User: How can an antibody grip a site where greasy methionine, isoleucine and phenylalanine side chains sit among histidines and a charged glutamate? The target is dihydroorotate dehydrogenase from Actinomycetes, possibly just one domain, and the binder is an Fv.

Target: MDGVELEYQRLYLPPGTDRRAAVQILTMHAEFGHWELERLRLFPDGSRRVVLRRRRRPGGLPGYLPT

Starting Fv: VH: QVQLQQSGAELVKPGASVKLSCKASGYTNNNYPTQWVKQRPGQGLEWIGEIFTFTPIPNYNQKFKGKATLTVDTSSSTAYMQLSSLTSEDSAVYYCANFTLDSAYWGQGTTLTVSS VL: DVVMTQTPLSLPVSLGDQASISCRSSQSLLNSSGKNRIHWYLQKPGQSPKLLIYKASNLGSGVPDRFSGSGSGTDFTLKISRVEAEDLGVYFCSQYSYGALTFGGGTKLEIK

Predicted structure:
């Protein structure tokens, strides 16, 4: 049933982004934004296309709100 | 060692715009989001927003949407904040910061004075 | 919206006293890994903030062990066992959950 609001973010990690840097980038998005990895595709040129998602109200709390 | 160097003090007239910079050095890779924070005299810290190196759209505190525009130039490891339509309420010290899981790196702050 | 309520606003002390500063959040800061997403900072006059305590209770690099942090969920405390002159300034708690950062209003530690 509807009622769950999801938001998505797409990232492009260029060729030359090594595995350690990619992990760090994803970790920072998770730590500071509650982003979860939905999809990551590594391309032959070494680039990555990443889709992150999060619930707008994780655990019953809103995400970013006006103050 | 990591260092965030902010641009110098600005004195501007009401209605103008200003672009503040924050250059990071000492990283092997700067993969940390840049946070921007406002501090008016005698007041606490206000979060303006954040920008990730590879993110096309920054996250803003709703209060600062339309006032602040965040960008980043990855080739120079420099983050920017443009403040538009300046009023006396925008006079403050502005900090950039990179937060990690167990540390925080802050720039030295940029003082903006909006005066007629 | 996560509101950080910090008390007291001003804390006059004599050197050598113990000091205690409280921070309460409107929502739990405990994440699924059992870590509280709250840091404590000291801002000395004319300086940018400096990290003291990360994730509620962990001492920042180079920070003297007379500083300690405790608490979980919504109630957090920073303690200074013996205040020294270099400890004077404004203390802030900060939460970094839920896609936005918010700060406590600050506690000015000053000589009475």
């Amino acid at each position: 049933m509807d009622g769950v609001e999801l938001e998505y973010q797409r990232l492009y990690l260029p060729p030359g982004t090594d595995r350690r840097a990619a992990v760090q980038i994803l970790t920072m998005h998770a730590e500071f934004g509650h982003w979860e990895l939905e999809r990551l595709r590594l391309f032959p040129d070494g680039s990555r296309r990443v889709v992150l998602r999060r619930r707008r109200r994780p655990g019953g709390l809103p995400g970013y709100l006006p103050t | 060692q990591v260092q965030l160097q902010q641009s110098g003090a600005e004195l501007v007239k009401p209605g103008a715009s200003v672009k503040l910079s924050c250059k990071a050095s000492g990283y092997t890779n700067n993969n940390y989001p840049t946070q921007w924070v406002k501090q008016r005299p005698g007041q606490g810290l206000e979060w303006i927003g954040e920008i990730f190196t590879f993110t096309p759209i920054p996250n803003y505190n709703q209060k600062f949407k339309g006032k602040a525009t965040l960008t980043v130039d990855t080739s120079s490891s420099t983050a920017y904040m443009q403040l538009s339509s300046l009023t006396s309420e925008d006079s403050a010290v502005y900090y950039c910061a990179n937060f990690t899981l167990d540390s925080a790196y802050w720039g030295q702050g940029t003082t903006l004075t909006v005066s007629s | 919206d996560v509101v950080m309520t910090q008390t007291p606003l001003s804390l006059p002390v004599s050197l050598g006293d113990q000091a205690s500063i409280s921070c309460r959040s409107s929502q739990s800061l405990l994440n699924s890994s059992g870590k509280n997403r709250i840091h404590w900072y000291l801002q000395k006059p004319g300086q940018s903030p400096k990290l003291l305590i990360y994730k509620a209770s962990n001492l920042g690099s180079g920070v003297p062990d007379r500083f300690s942090g405790s608490g979980s969920g919504t109630d957090f405390t920073l303690k200074i066992s013996r205040v020294e002159a270099e400890d004077l300034g404004v203390y802030f708690c900060s939460q970094y959950s839920y896609g936005a950062l918010t700060f406590g209003g600050g506690t000015k530690l000053e000589i009475k």

Expert: It needs to cover the nonpolar surface while giving polar groups partners. All structures and outcomes here are computed predictions, not assay measurements. Numbering is sequential along each chain.

Initially, VH loops cover the target helix around Met28 and Phe32, while VL meets target Glu31 and His34. Each round is compared with the parent sequence, the best design so far.

User: Does VH Phe52→Thr, in CDR-H2, enhance binding?

Expert: No, it is predicted to reduce binding. Phe52 rests against target Met28 and His29, and the variant cannot be placed reliably. Threonine is probably too small to replace the ring.

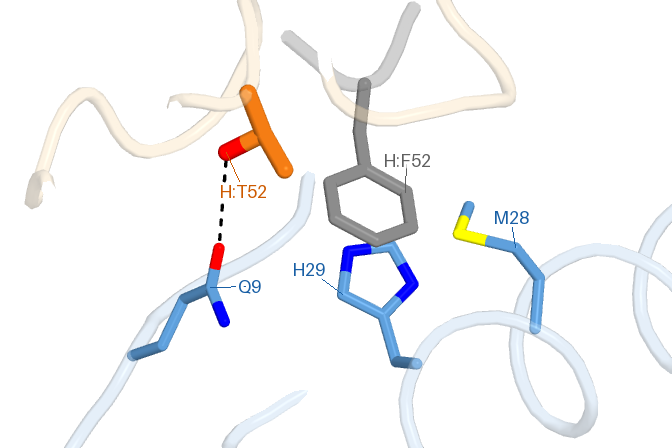
VH Phe52→Thr near target Met28 and His29, with the old side chain gray, the new one orange and target residues blue. Each close-up shows one of several predicted models, with close polar atoms joined by dashes; some don't hold up in repeat predictions, and the text doesn't count them.

User: Do VH Leu101→His and VL Arg37→Leu make the binder stickier?

Expert: No, less sticky by prediction. Leu101 in CDR-H3 touches target Met28 and Glu31, while Arg37 in CDR-L1 forms a salt bridge with Glu31 and a hydrogen bond to target His34. The variant's placement is uncertain. Leucine cannot supply arginine's bonds, but either mutation could be responsible.

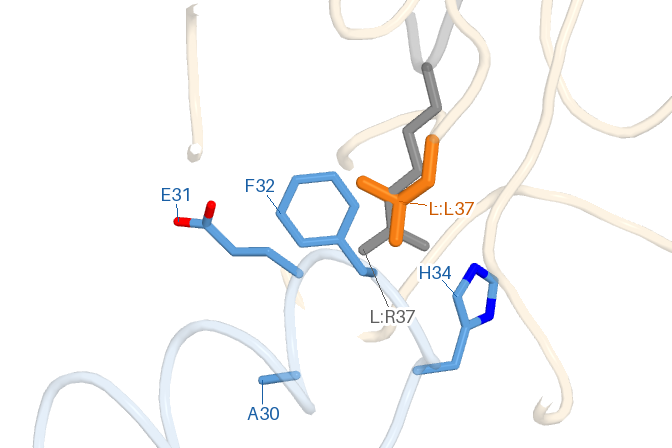
VL Arg37→Leu near target Glu31 and His34.

User: Compared with the parent sequence, does binding improve with VH Phe52→Tyr and VL Gly99→Thr?

Expert: No, predicted binding declines. Phe52 lies on target Met28 and His29, whereas Gly99 in CDR-L3 has no lasting contact. No dependable binding arrangement emerges, and the two effects cannot be separated.

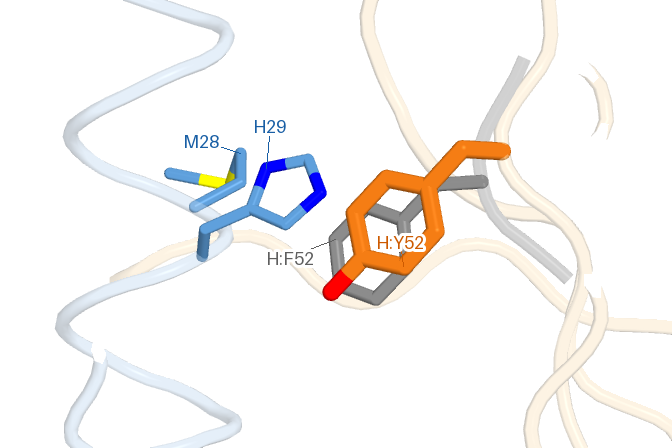
VH Phe52→Tyr overlaid on the parent's pose, near target Met28 and His29.

User: Do VL Lys55→Leu and VL Ser97→Gly improve binding, or are they a liability?

Expert: They are a predicted liability. Lys55 in CDR-L2 only grazes target Glu31, as Ser97 in CDR-L3 does target His34, and the variant's position is unresolved. Losing a positive charge near the glutamate or loosening the loop might explain it.

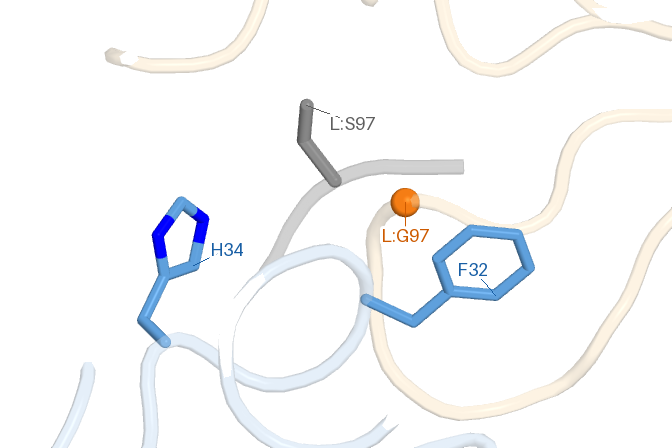
VL Ser97→Gly near target Phe32 and His34.

User: Does VL Gly99→Leu enhance binding?

Expert: Yes, it enhances predicted binding and joins the parent sequence. Where glycine had no stable contact, Leu99 makes a backbone hydrogen bond to target Arg57, and VH Thr55 also gains contact with target Leu11. Since that bond uses the backbone, leucine may help by shaping the loop.

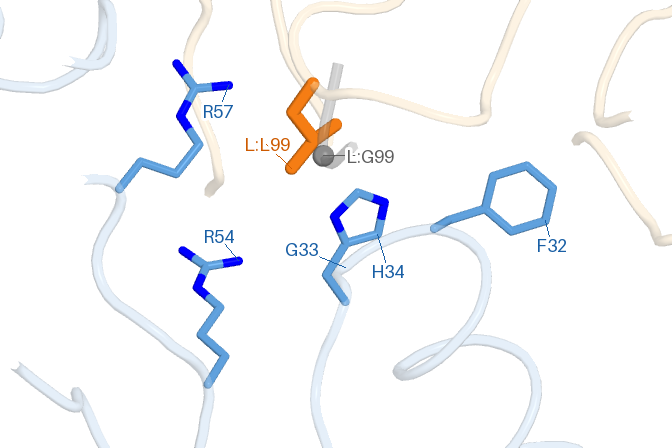
VL Gly99→Leu near target His34 and Arg57, with the old binder overlaid on the new pose.

User: Do VH Thr55→Ser and VL Arg37→Lys make it stickier?

Expert: Yes, stickier in the model, and both carry forward. Thr55 touches target Gln9 and Leu11 and hydrogen-bonds to target His29; serine bonds to Gln9 instead. Lys37 preserves the salt bridge with target Glu31. The hydroxyl and the charge both survive, but the contacts do not explain the gain.

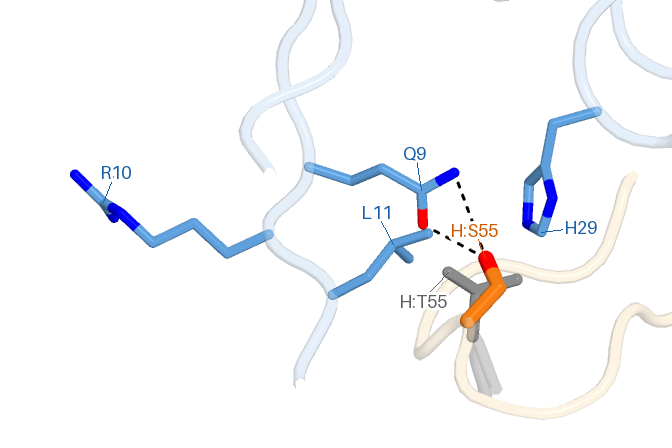
VH Thr55→Ser near target Gln9, Leu11 and His29.

User: Does binding improve with VH Phe52→Ile and VH Pro56→Gln?

Expert: No, computed binding declines sharply. Phe52 now spans target Met28, His29, Phe32 and Gly33, while Pro56 only skims the target strand from Gln9 to Leu11. The variant has no trustworthy placement. Losing the flat ring is a plausible cause, though the proline changes too.

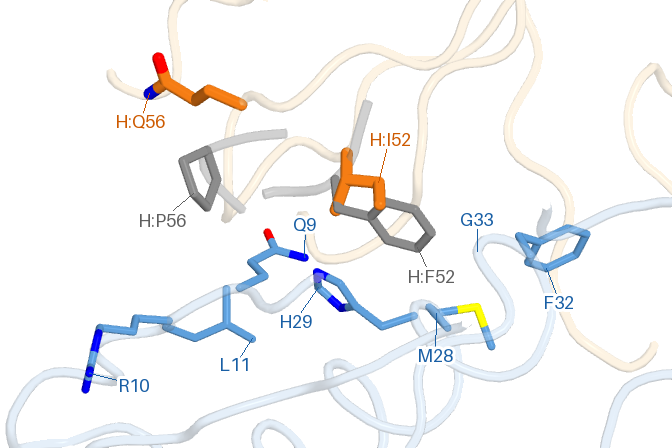
VH Phe52→Ile and VH Pro56→Gln near target Gln9, Met28, His29 and Phe32.

User: Is VH Phe52→Tyr alone an improvement or a liability?

Expert: It is a large predicted liability. Tyrosine keeps target Met28 and His29 and hydrogen-bonds to the Met28 backbone, but loses Phe32 and Gly33. VH Pro33 and Glu50 also lose target Phe32, although VL Tyr98 reaches target Gly60. Accommodating the hydroxyl seems to cost more packing than its bond repays.

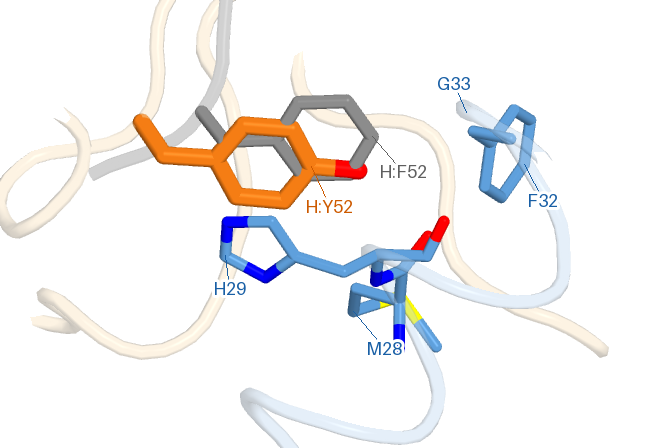
VH Phe52→Tyr near target Met28, His29, Phe32 and Gly33.

User: Does VL Leu30→Tyr enhance binding?

Expert: No, predicted binding is essentially unaltered, so leucine stays. Neither side chain at this CDR-L1 position engages the target consistently. Elsewhere, VH Leu101 reaches target Thr27, and VL Lys55 and Tyr96 gain polar bonds to target Glu31, without evident benefit.

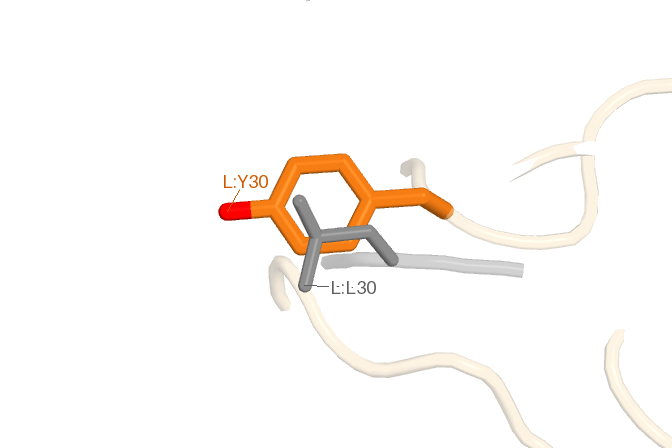
VL Leu30→Tyr, with no target residue close enough to draw.

User: Do VH Leu101→Ser and VL Ser97→Lys make it stickier?

Expert: No, it is expected to be less sticky. Serine gives up leucine's contacts with target Met28 and Glu31, while Lys97 retains the backbone hydrogen bond to target His34. That points to lost nonpolar bulk at VH 101, without isolating it.

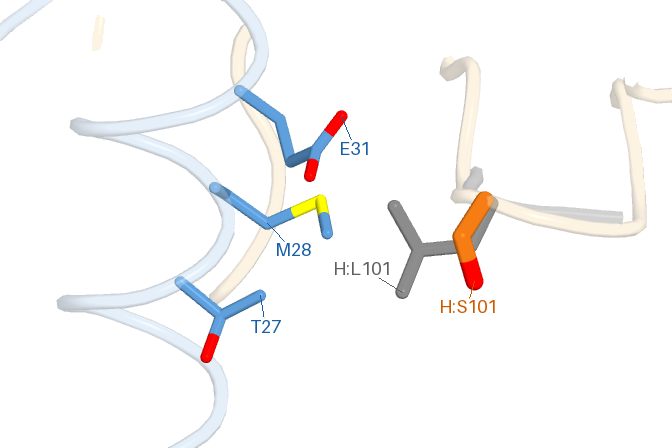
VH Leu101→Ser near target Thr27, Met28 and Glu31.

User: Does binding improve with VH Phe54→Tyr?

Expert: No, modelled binding is on a par, and phenylalanine stays. Both rings lie against target Leu13, Pro14 and Ile25, so this nonpolar patch apparently tolerates a hydroxyl without rewarding it.

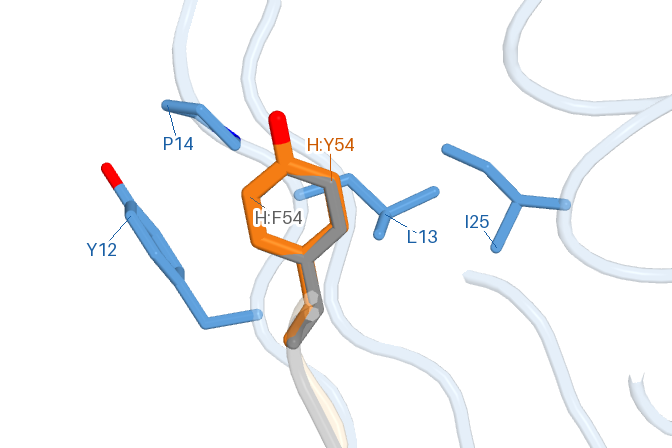
VH Phe54→Tyr near target Leu13, Pro14 and Ile25.

User: Do VH Pro33→Val and VL Tyr98→Gln improve binding, or are they a liability?

Expert: They improve predicted binding, and both enter the parent sequence. Val33 in CDR-H1 covers target Met28 and Phe32 as proline did, and Gln98, like tyrosine, only brushes target His34.

Nearby, VH Asn31 trades its earlier contacts with target Gln24 for a bond to that residue's backbone and touches Met28. VH Tyr32 loses its Gln24 bond, and VH Leu101 gains target Thr27. CDR-H1 may settle better on the helix, but neither mutation can take the credit alone.

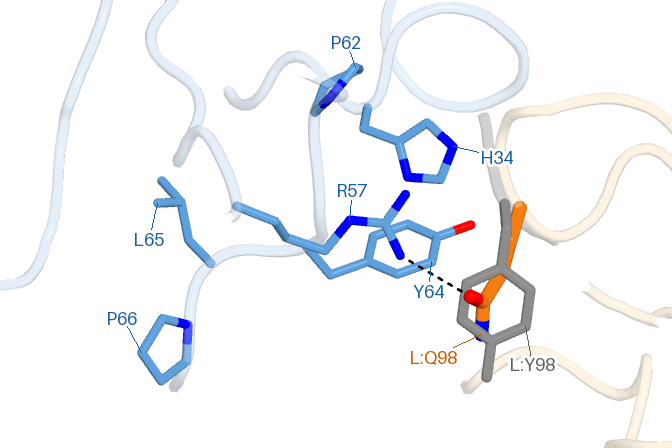
VL Tyr98→Gln near target His34, Arg57 and Tyr64.

User: Does VH Phe99→Tyr enhance binding?

Expert: No, binding is predicted to be about the same, so it is not kept. Either ring in CDR-H3 meets target Phe32, which suggests that the aromatic surface is what counts. VL Leu99 loses contact with target His34 at no clear cost.

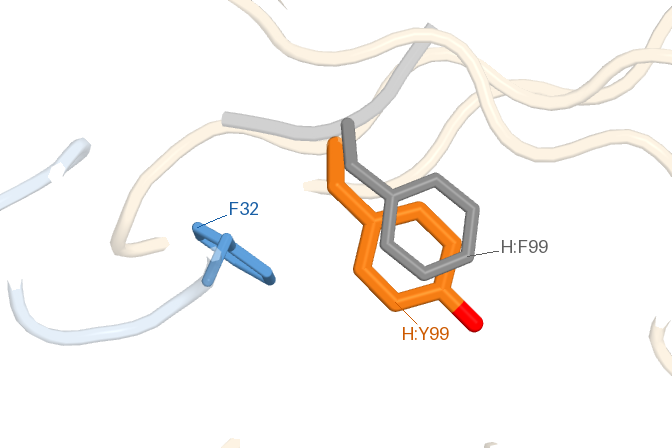
VH Phe99→Tyr beside target Phe32.

User: Do VH Glu50→Gln and VH Ile57→Leu make it stickier?

Expert: No, about equally sticky in the model, and neither is adopted. Position 50 stays at the edge of target Phe32 and Gly33. Leu57 keeps target Gln9 and adds Trp35, while VH Ser55 loses a hydrogen bond to target His29. These changes may offset each other.

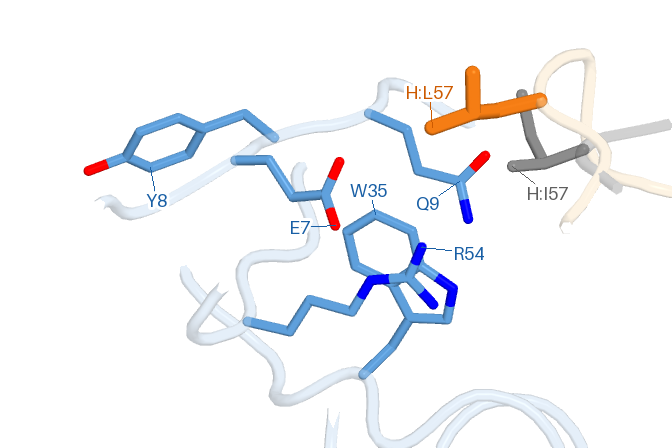
VH Ile57→Leu near target Gln9, Trp35 and Arg54.

User: Does binding improve with VH Pro56→Arg and VL Ser33→Asn?

Expert: Yes, predicted binding improves, and both are retained. Neither position holds a lasting target contact before or after. Neighboring VH Ser55 gains packing against target His29 and loses its bond to target Gln9. A change in loop shape is possible, but the contacts leave the cause unclear.

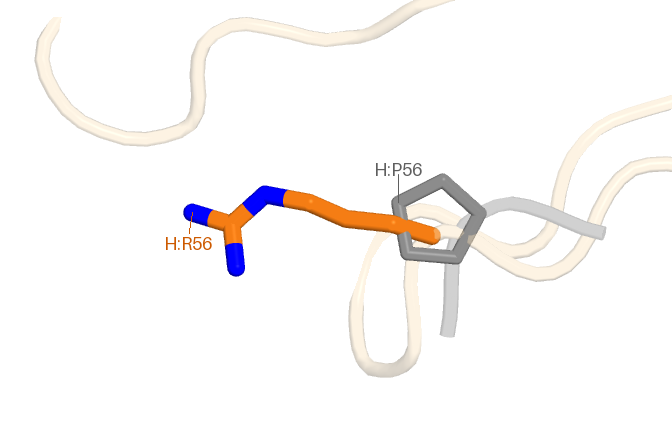
VH Pro56→Arg, with no target residue close enough to draw.

User: Are VH Phe99→Tyr and VL Ser97→Gln an improvement or a liability?

Expert: Neither; they are predicted to be neutral and are left out. Tyr99 still meets target Phe32, and VL Leu99 gains target Pro62. Gln97 keeps the hydrogen bond to target His34, as a bond made by the backbone need not depend on the side chain.

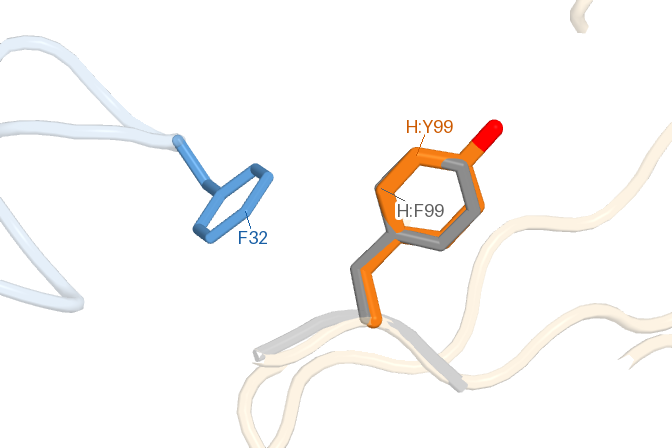
VH Phe99→Tyr beside target Phe32.

User: Which design comes out best?

Expert: The one combining VH Pro33→Val, Thr55→Ser and Pro56→Arg with VL Ser33→Asn, Arg37→Lys, Tyr98→Gln and Gly99→Leu. It is predicted to bind far better than the starting Fv, with a confidently modelled interface.

Final Fv: VH: QVQLQQSGAELVKPGASVKLSCKASGYTNNNYVTQWVKQRPGQGLEWIGEIFTFSRIPNYNQKFKGKATLTVDTSSSTAYMQLSSLTSEDSAVYYCANFTLDSAYWGQGTTLTVSS VL: DVVMTQTPLSLPVSLGDQASISCRSSQSLLNSNGKNKIHWYLQKPGQSPKLLIYKASNLGSGVPDRFSGSGSGTDFTLKISRVEAEDLGVYFCSQYSQLALTFGGGTKLEIK

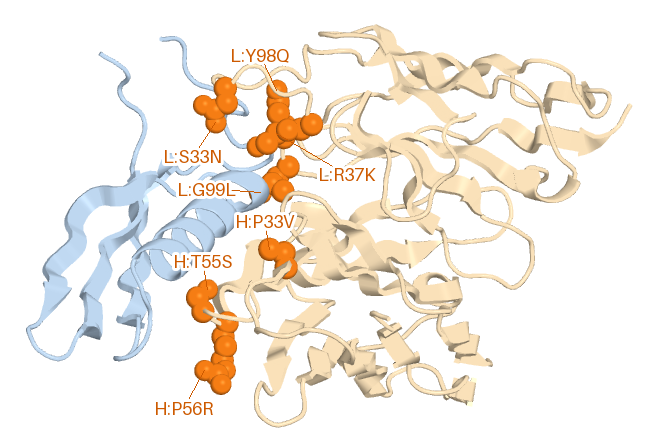
The final complex, with the target pale blue, the binder pale orange and side chains that differ from the start as orange spheres.

User: What does this target want from a binder?

Expert: The predictions favor nonpolar cover for the target helix, especially Met28 and Phe32, from VH Val33, Phe52, Phe99 and Leu101 and VL Tyr96. VH 52 appears the most demanding, since every variant that replaces its phenylalanine fares worse. VH 99 accepts phenylalanine or tyrosine, as does VH 54 against target Leu13 and Ile25.

Around that core, they favor positive side chains at VL 37 and 55 near target Glu31, and a small hydroxyl at VH 55 by target His29. Hydrogen bonds also link VH Asn31 to the target Gln24 backbone, VH Asn59 to target Arg54, and the VL 97 backbone to target His34. Leucine is preferred to glycine at VL 99.

Avoid shrinking the ring at VH 52 or adding a hydroxyl to it. On the weaker evidence of paired mutations, also avoid polar residues at VH 101 and removing the positive charges beside target Glu31.